Shaping a minibinder to the surface of MhqR

The target is MhqR, an HTH-type transcriptional regulator from Actinomycetes, possibly a single domain of it: MSDAGPAGTAPQDAEDRRARSEARMADRDARRAKVDVWRSLMEVHAMVLAELEHEFATRHGLSISEFDALSNIPTGGVRLRELTDRVVLSQSALSRLVDRLERRGLVERSVLPDDSRAVYVRLTSAGRRLMLAAVHTNAAVVERSFADRLSTPELGTLGTVLGRLRPRRDTE

The starting design is an 80-residue helical minibinder: DDDDDDEYYYYFMMRKYGLGDLFRIARGVLDPEEMRELFRLFREFSSRRPRNRAEQRRLKRKFIRQAKALIREARRKRRR

A model of the two together, with the target as the first chain:
């Protein structure tokens, strides 16, 4: 058992350990960069939502949830159950929200003569006027807080990239 | 006057029906008067009260056909 003990480590073994360490570091750096992009998107989205919540409350007395519900009510109205499917709220939470909007005179409920179990919700004239104004508030916030801070080429690239990530539409 | 040609409003509302790309195509082709006609057609469509999802899809397809016809006619006019 002649054993060259300590001198048995060749320069190749040290280089191999260094290469593996550098590979692991590069992998962690690549993962960190990916997560950082996602975190940045989340932070920008949260900032825009905070601006929207502030402007809706200040200008219109609306929460984002109320705006979202109103925006999902077509001119002819919508079944209350269908509205539940369109918004991210439980049926009971949506019913209470619609009660608040109705008390403000922004929406009205009705029951159709030939389907007494179907409750329809529609915008009143006041609700439609408020929604016209609120849509413009939404656009102004998006422009100020997000879109106007980017160049036209940057917006084009972002639109293309996000288009690859979102579900395909079904309108054709 | 404030709601029958409000482009931001109709883009926002048409997107809720998955019609955002149709709107962008129309905006690239139609003049302002033709855009007002598109918005009138959308109001007719959205003012209906479908009884079920099959009827809703049929009404949406009718609107899409009407919008495409409007776009085709506008393109024909501009080939001169």
């Amino acid at each position: 058992m002649s054993d060259a003990g300590p001198a048995g480590t060749a320069p190749q073994d040290a280089e191999d350990r260094r290469a593996r360490s550098e590979a692991r570091m590069a992998d962690r750096d690549a993962r960190r960069a990916k997560v950082d992009v996602w975190r940045s998107l989340m932070e920008v989205h949260a900032m825009v939502l905070a601006e929207l919540e502030h402007e809706f409350a200040t200008r219109h007395g609306l929460s984002i949830s109320e705006f979202d519900a109103l925006s999902n009510i077509p001119t002819g109205g919508v079944r209350l159950r269908e509205l539940t499917d369109r918004v991210v709220l439980s049926q009971s939470a949506l019913s209470r929200l619609v009660d608040r909007l109705e008390r403000r005179g922004l929406v009205e409920r009705s029951v159709l003569p030939d389907d007494s179990r179907a409750v329809y919700v529609r915008l009143t004239s006041a609700g439609r006027r408020l929604m016209l104004a609120a849509v413009h508030t939404n656009a102004a916030v998006v422009e100020r807080s997000f879109a106007d801070r980017l160049s036209t080429p940057e917006l084009g690239t972002l639109g293309t990239v996000l288009g690859r990530l979102r579900p395909r539409r079904d309108t054709e | 006057d404030d709601d029958d040609d409000d482009e931001y409003y109709y883009y926002f509302m048409m997107r809720k029906y998955g019609l955002g790309d149709l709107f962008r195509i129309a905006r690239g082709v139609l003049d302002p008067e033709e855009m007002r006609e598109l918005f009138r057609l959308f109001r007719e469509f959205s003012s209906r009260r479908p009884r079920n999802r099959a009827e809703q899809r049929r009404l949406k397809r009718k609107f899409i056909r009407q919008a495409k016809a409007l776009i085709r006619e506008a393109r024909r006019k501009r080939r001169r």

The target site includes helical stretches at F67 to N72 and R128 to A139, loops around P74 to R79 and L112 to D114, strand residue Y120, and the tail from R166. All structures and outcomes here come from computation, not experiment. Each trial alters the template, the best design so far. At first this is the starting design, which has no reliable placement on the target.

The first trial swaps Y to W at position 9, R to E at 49 and Q to E at 56. With these changes, the target is predicted to find the binder a looser partner. Neither version docks reliably, so contacts offer no explanation.

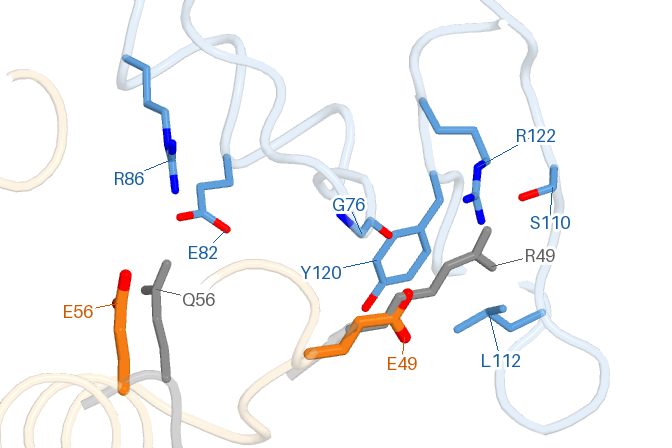
R to E at 49 and Q to E at 56 near target E82, R86 and Y120, with old side chains gray, new ones orange and target residues blue. Here and below, any dashes link polar atoms that lie close in one sampled model; some don't hold up in repeat predictions, and the text doesn't count them.

Next come D to E at position 6, Y to I at 9 and Y to F at 10. The computed effect is unfavorable for binding. Both tyrosines, in helix 1, lose their hydroxyls, but without a settled pose the cause is unknown.

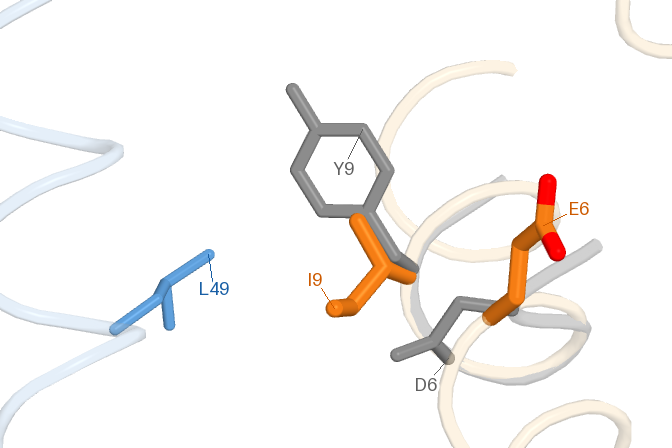
Y to I at 9 and D to E at 6 near target L49, with the old binder overlaid on the new pose.

Swapping K to Y at position 16, R to K at 51 and Q to A at 56 is, by prediction, detrimental relative to the template. Helix 1 gives up a positive charge, and the placement stays uncertain.

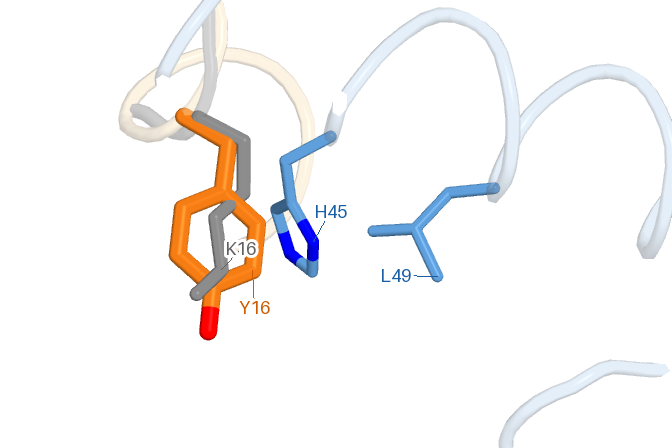
K to Y at 16 near target H45 and L49, with the old binder overlaid on the new pose.

If M to H at position 13 is engineered into helix 1, the target is expected to find a looser partner. A flexible, nonpolar side chain becomes a polar ring, with no dependable contacts to interpret.

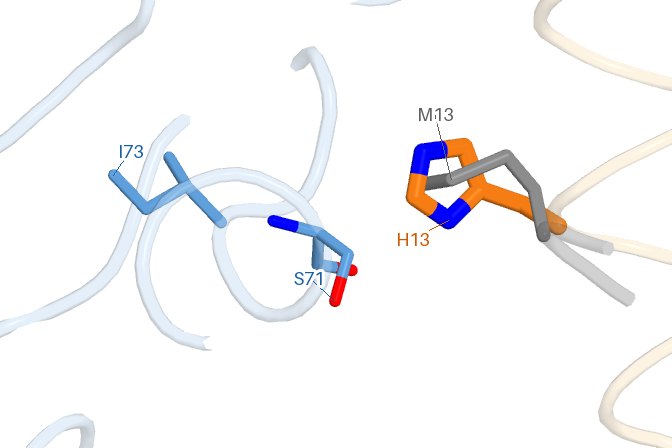
M to H at 13 near target S71 and I73.

For D to Q at position 3, G to A at 18 and R to I at 49, all in loops, the predicted effect on binding is about neutral. The binder still finds no definite seat.

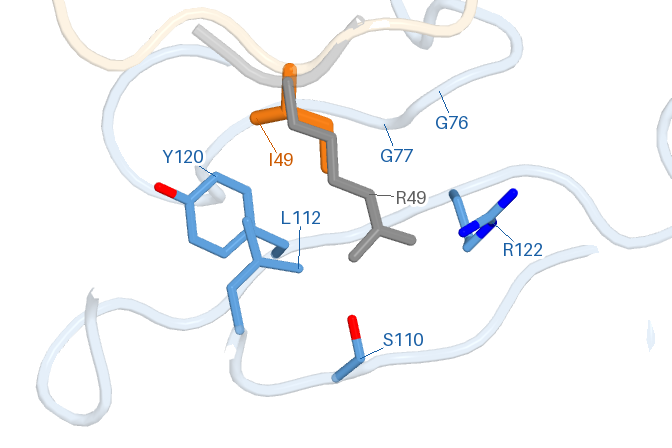
R to I at 49 near target G76, L112 and Y120.

K to V at position 16 is modelled as detrimental to binding. Valine lacks lysine's charge and reach and suits a helix less well, though the uncertain pose cannot show what matters. The starting design remains the template.

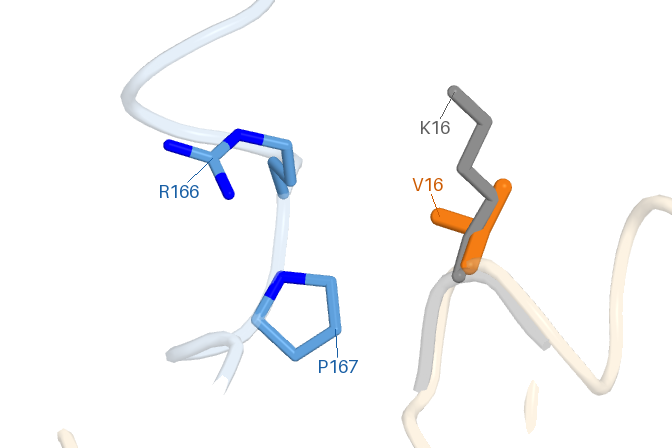
K to V at 16 near target R166 and P167, with the old binder overlaid on the new pose.

With Y to E at position 8, the target is predicted to find a far tighter partner. The binder now docks convincingly, with E8 of helix 1 against target H136 and A139. Glutamate is slimmer than tyrosine and may fit better beside the target helix, and a negative charge suits the start of the binder's own helix. These are inferences, since the tyrosine has no trustworthy contacts for comparison. This design becomes the template.

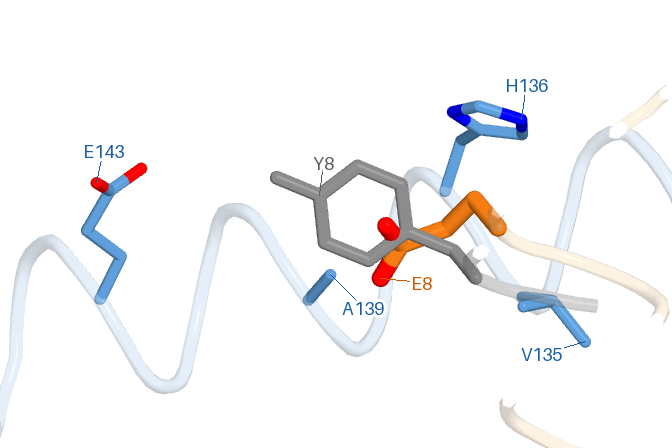
Y to E at 8 near target V135, H136, A139 and E143.

The next trial combines D to N at position 3, D to G at 6 and I to R at 64. The computed effect is strongly unfavorable, and the defined pose disappears. In the template, both loop aspartates rest on target L132, and D6 hydrogen-bonds to target H136, while I64 only grazes target T171. Glycine cannot supply that side-chain bond, a plausible cause, although no swap is tested alone.

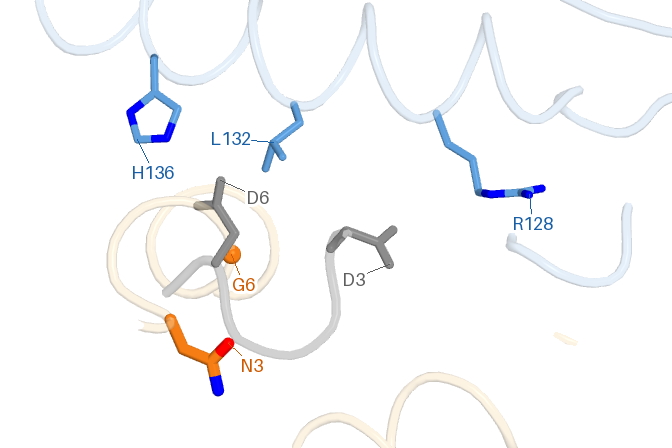
D to G at 6 and D to N at 3 near target R128, L132 and H136.

S to D at position 46, S to A at 47 and R to K at 53 are together predicted to benefit binding. S46, in helix 3, only brushes the target loop from P74 to G76. D46 lies against P74, hydrogen-bonds with the side chain and backbone of T75, and makes a backbone-to-backbone bond with G76. An exposed loop offers hydrogen-bond donors that suit a carboxylate. A47 stays marginal, and position 53 makes no lasting contact either way. Elsewhere, binder K16 gains a salt bridge to target D68. D46 looks the likeliest contributor, but is not isolated, and all three swaps carry forward.

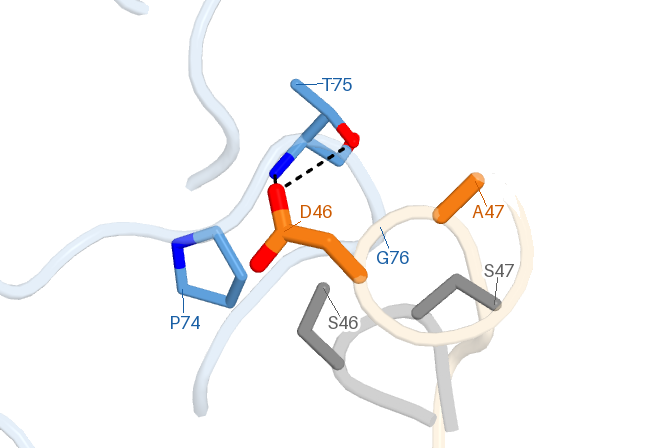
S to D at 46 and S to A at 47 beside target P74, T75 and G76.

If D to E at position 4, I to R at 25, R to L at 49 and Q to L at 56 are introduced, the target is expected to find a tighter partner. R49 hydrogen-bonds to the backbone of target G76 and leans on Y120. L49 gives up the bond but nestles against G76, G77, L112 and Y120, a largely nonpolar patch suited to leucine. Nearby, binder R51 gains contact with target L112 and a salt bridge to D114. Positions 4 and 25 stay clear of the target, and 56 loses its faint touch on target E82 and R86. The loop around 49 probably matters most, though the credit is shared, and all four swaps enter the template.

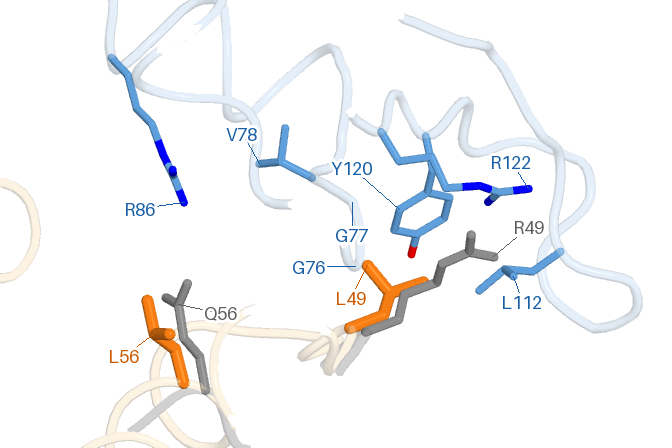
R to L at 49 and Q to L at 56 near target G76, G77, R86, L112 and Y120.

For R to Q at position 61, in helix 4, the computed effect is essentially neutral. Arginine has no steady partner on the target, and glutamine merely skims target E172, consistent with a peripheral position. The template stands.

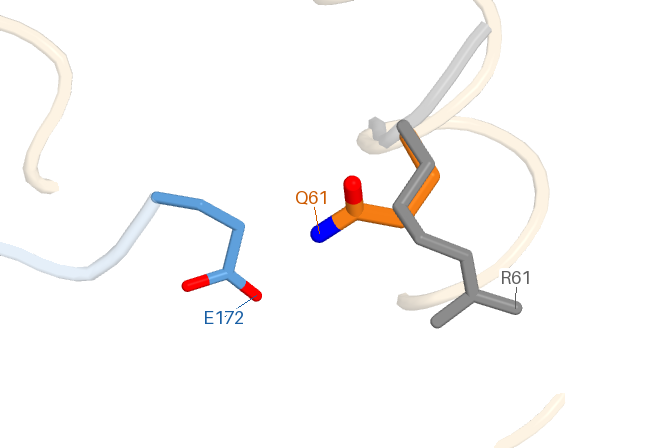
R to Q at 61 near target E172.

F to Y at position 23, in helix 2, is likewise predicted to be neutral. Neither ring engages the target. Binder D21 gains packing and a backbone hydrogen bond with target D170, but the closeness of like charges may offset them. The swap is not kept.

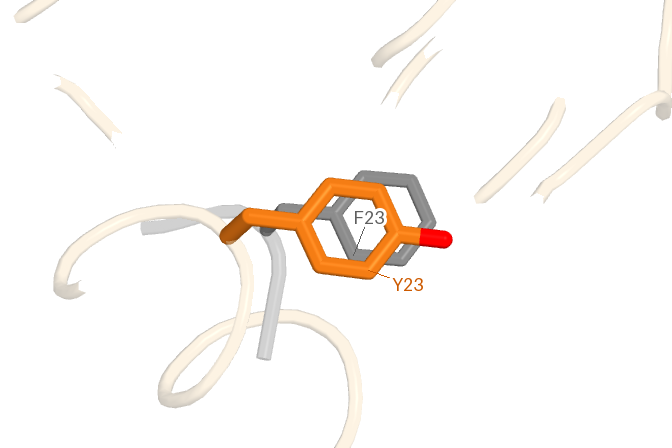
F to Y at 23, with no target residue close enough to draw.

With D to Y at position 1, F to W at 12, K to L at 16 and R to I at 51, the target is predicted to find a far looser partner. The binder no longer docks reliably. D1 has no steady contact to lose, but F12 sits against target F67, S71 and V135, where tryptophan may be too bulky. K16 pairs with target D68 and hydrogen-bonds to S71, and R51 pairs with target D114. Nonpolar replacements can make none of these polar links, though the blame cannot be apportioned.

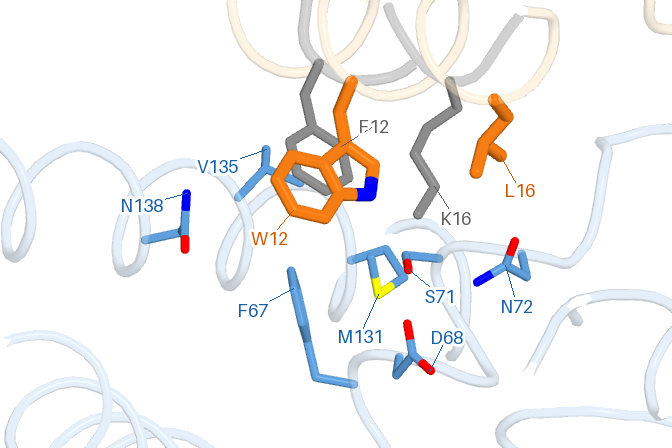
F to W at 12 and K to L at 16 near target F67, D68, S71 and V135.

For Y to H at position 9, the computed effect is strongly unfavorable for binding. Tyrosine spans target M131, L132 and V135, whereas the smaller, more polar histidine reaches only L132. Binder Y10 also loses its hydrogen bond to target R128, and K16 its packing on target S71. Binder R43 no longer sits close to the like-charged R128, which evidently does not compensate. This single swap suggests that the tyrosine's fit on the nonpolar patch steadies the whole helix.

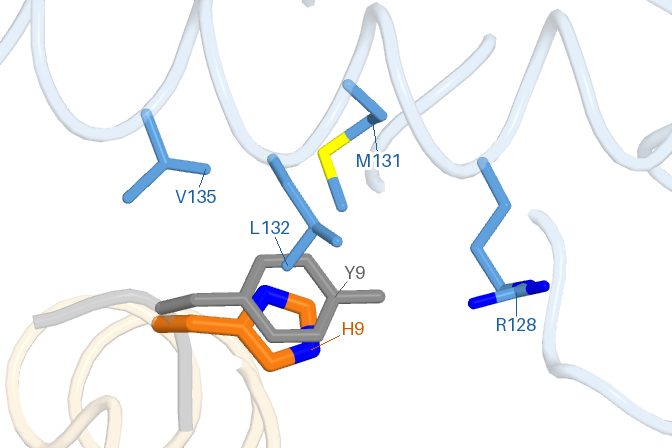
Y to H at 9 near target R128, M131, L132 and V135.

Swapping D to Y at position 2, Y to W at 9, F to Y at 12 and R to H at 48 is predicted to be highly detrimental relative to the template. The binder takes a different pose. W9 keeps target M131 and L132, leaves V135, and reaches T75, L123 and R128, hydrogen-bonding to T75. Y12 leaves target F67 and S71 for L132 and V135. Position 48 trades a slight touch on target G76 for one on R86, and position 2 stays free. The larger rings may displace helix 1, but their separate effects are unresolved.

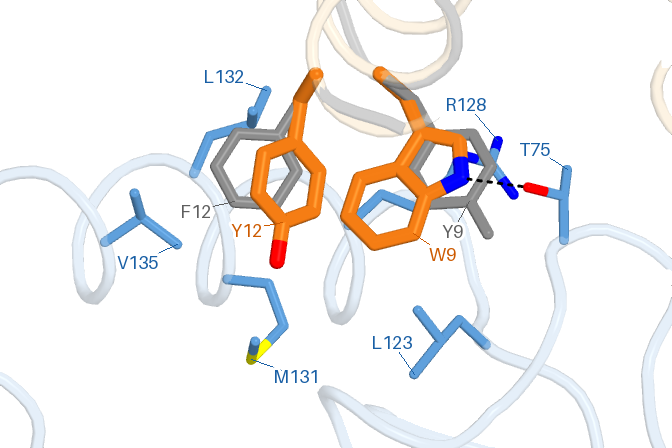
Y to W at 9 and F to Y at 12 near target T75, M131, L132 and V135, with the old binder overlaid on the new pose.

The best design overall carries E4, E8, R25, D46, A47, L49, K53 and L56. It has a well-defined modelled interface and is predicted to bind far better than the start: DDDEDDEEYYYFMMRKYGLGDLFRRARGVLDPEEMRELFRLFREFDARLPRNKAELRRLKRKFIRQAKALIREARRKRRR

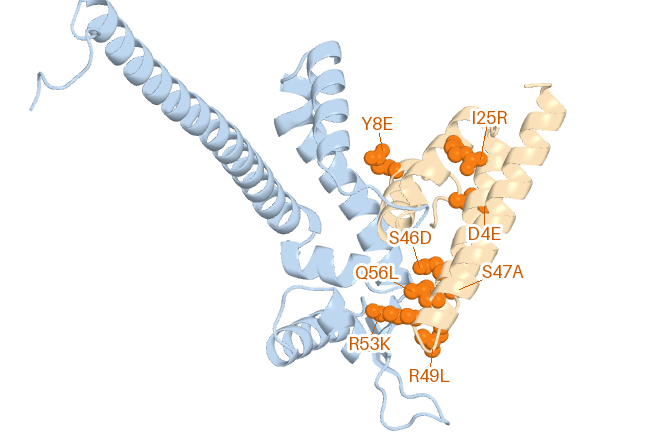
The final complex, with the target pale blue, the binder pale orange and the side chains that differ from the start as orange spheres.

The predictions favor a binder that holds two regions of MhqR. Along helix 1, they favor glutamate at 8 beside target H136 and A139, tyrosine at 9 on target M131, L132 and V135, and phenylalanine at 12 against target F67 and V135. Polar links surround this core: binder D6 to target H136, Y10 to R128, K16 to D68 and S71, and D21 to R169. In the second region, they favor aspartate at 46 for the target's T75 loop, leucine at 49 on target L112 and Y120, and arginine at 51 for target D114.

The evidence is firmest for E8 and Y9, where single swaps have large predicted effects, while the conservative swaps at 23 and 61 make little difference. The predictions argue against tyrosine at 8 and histidine at 9 and, less certainly, against larger rings at 9 and 12 or removing the charged side chains at 6, 16 and 51.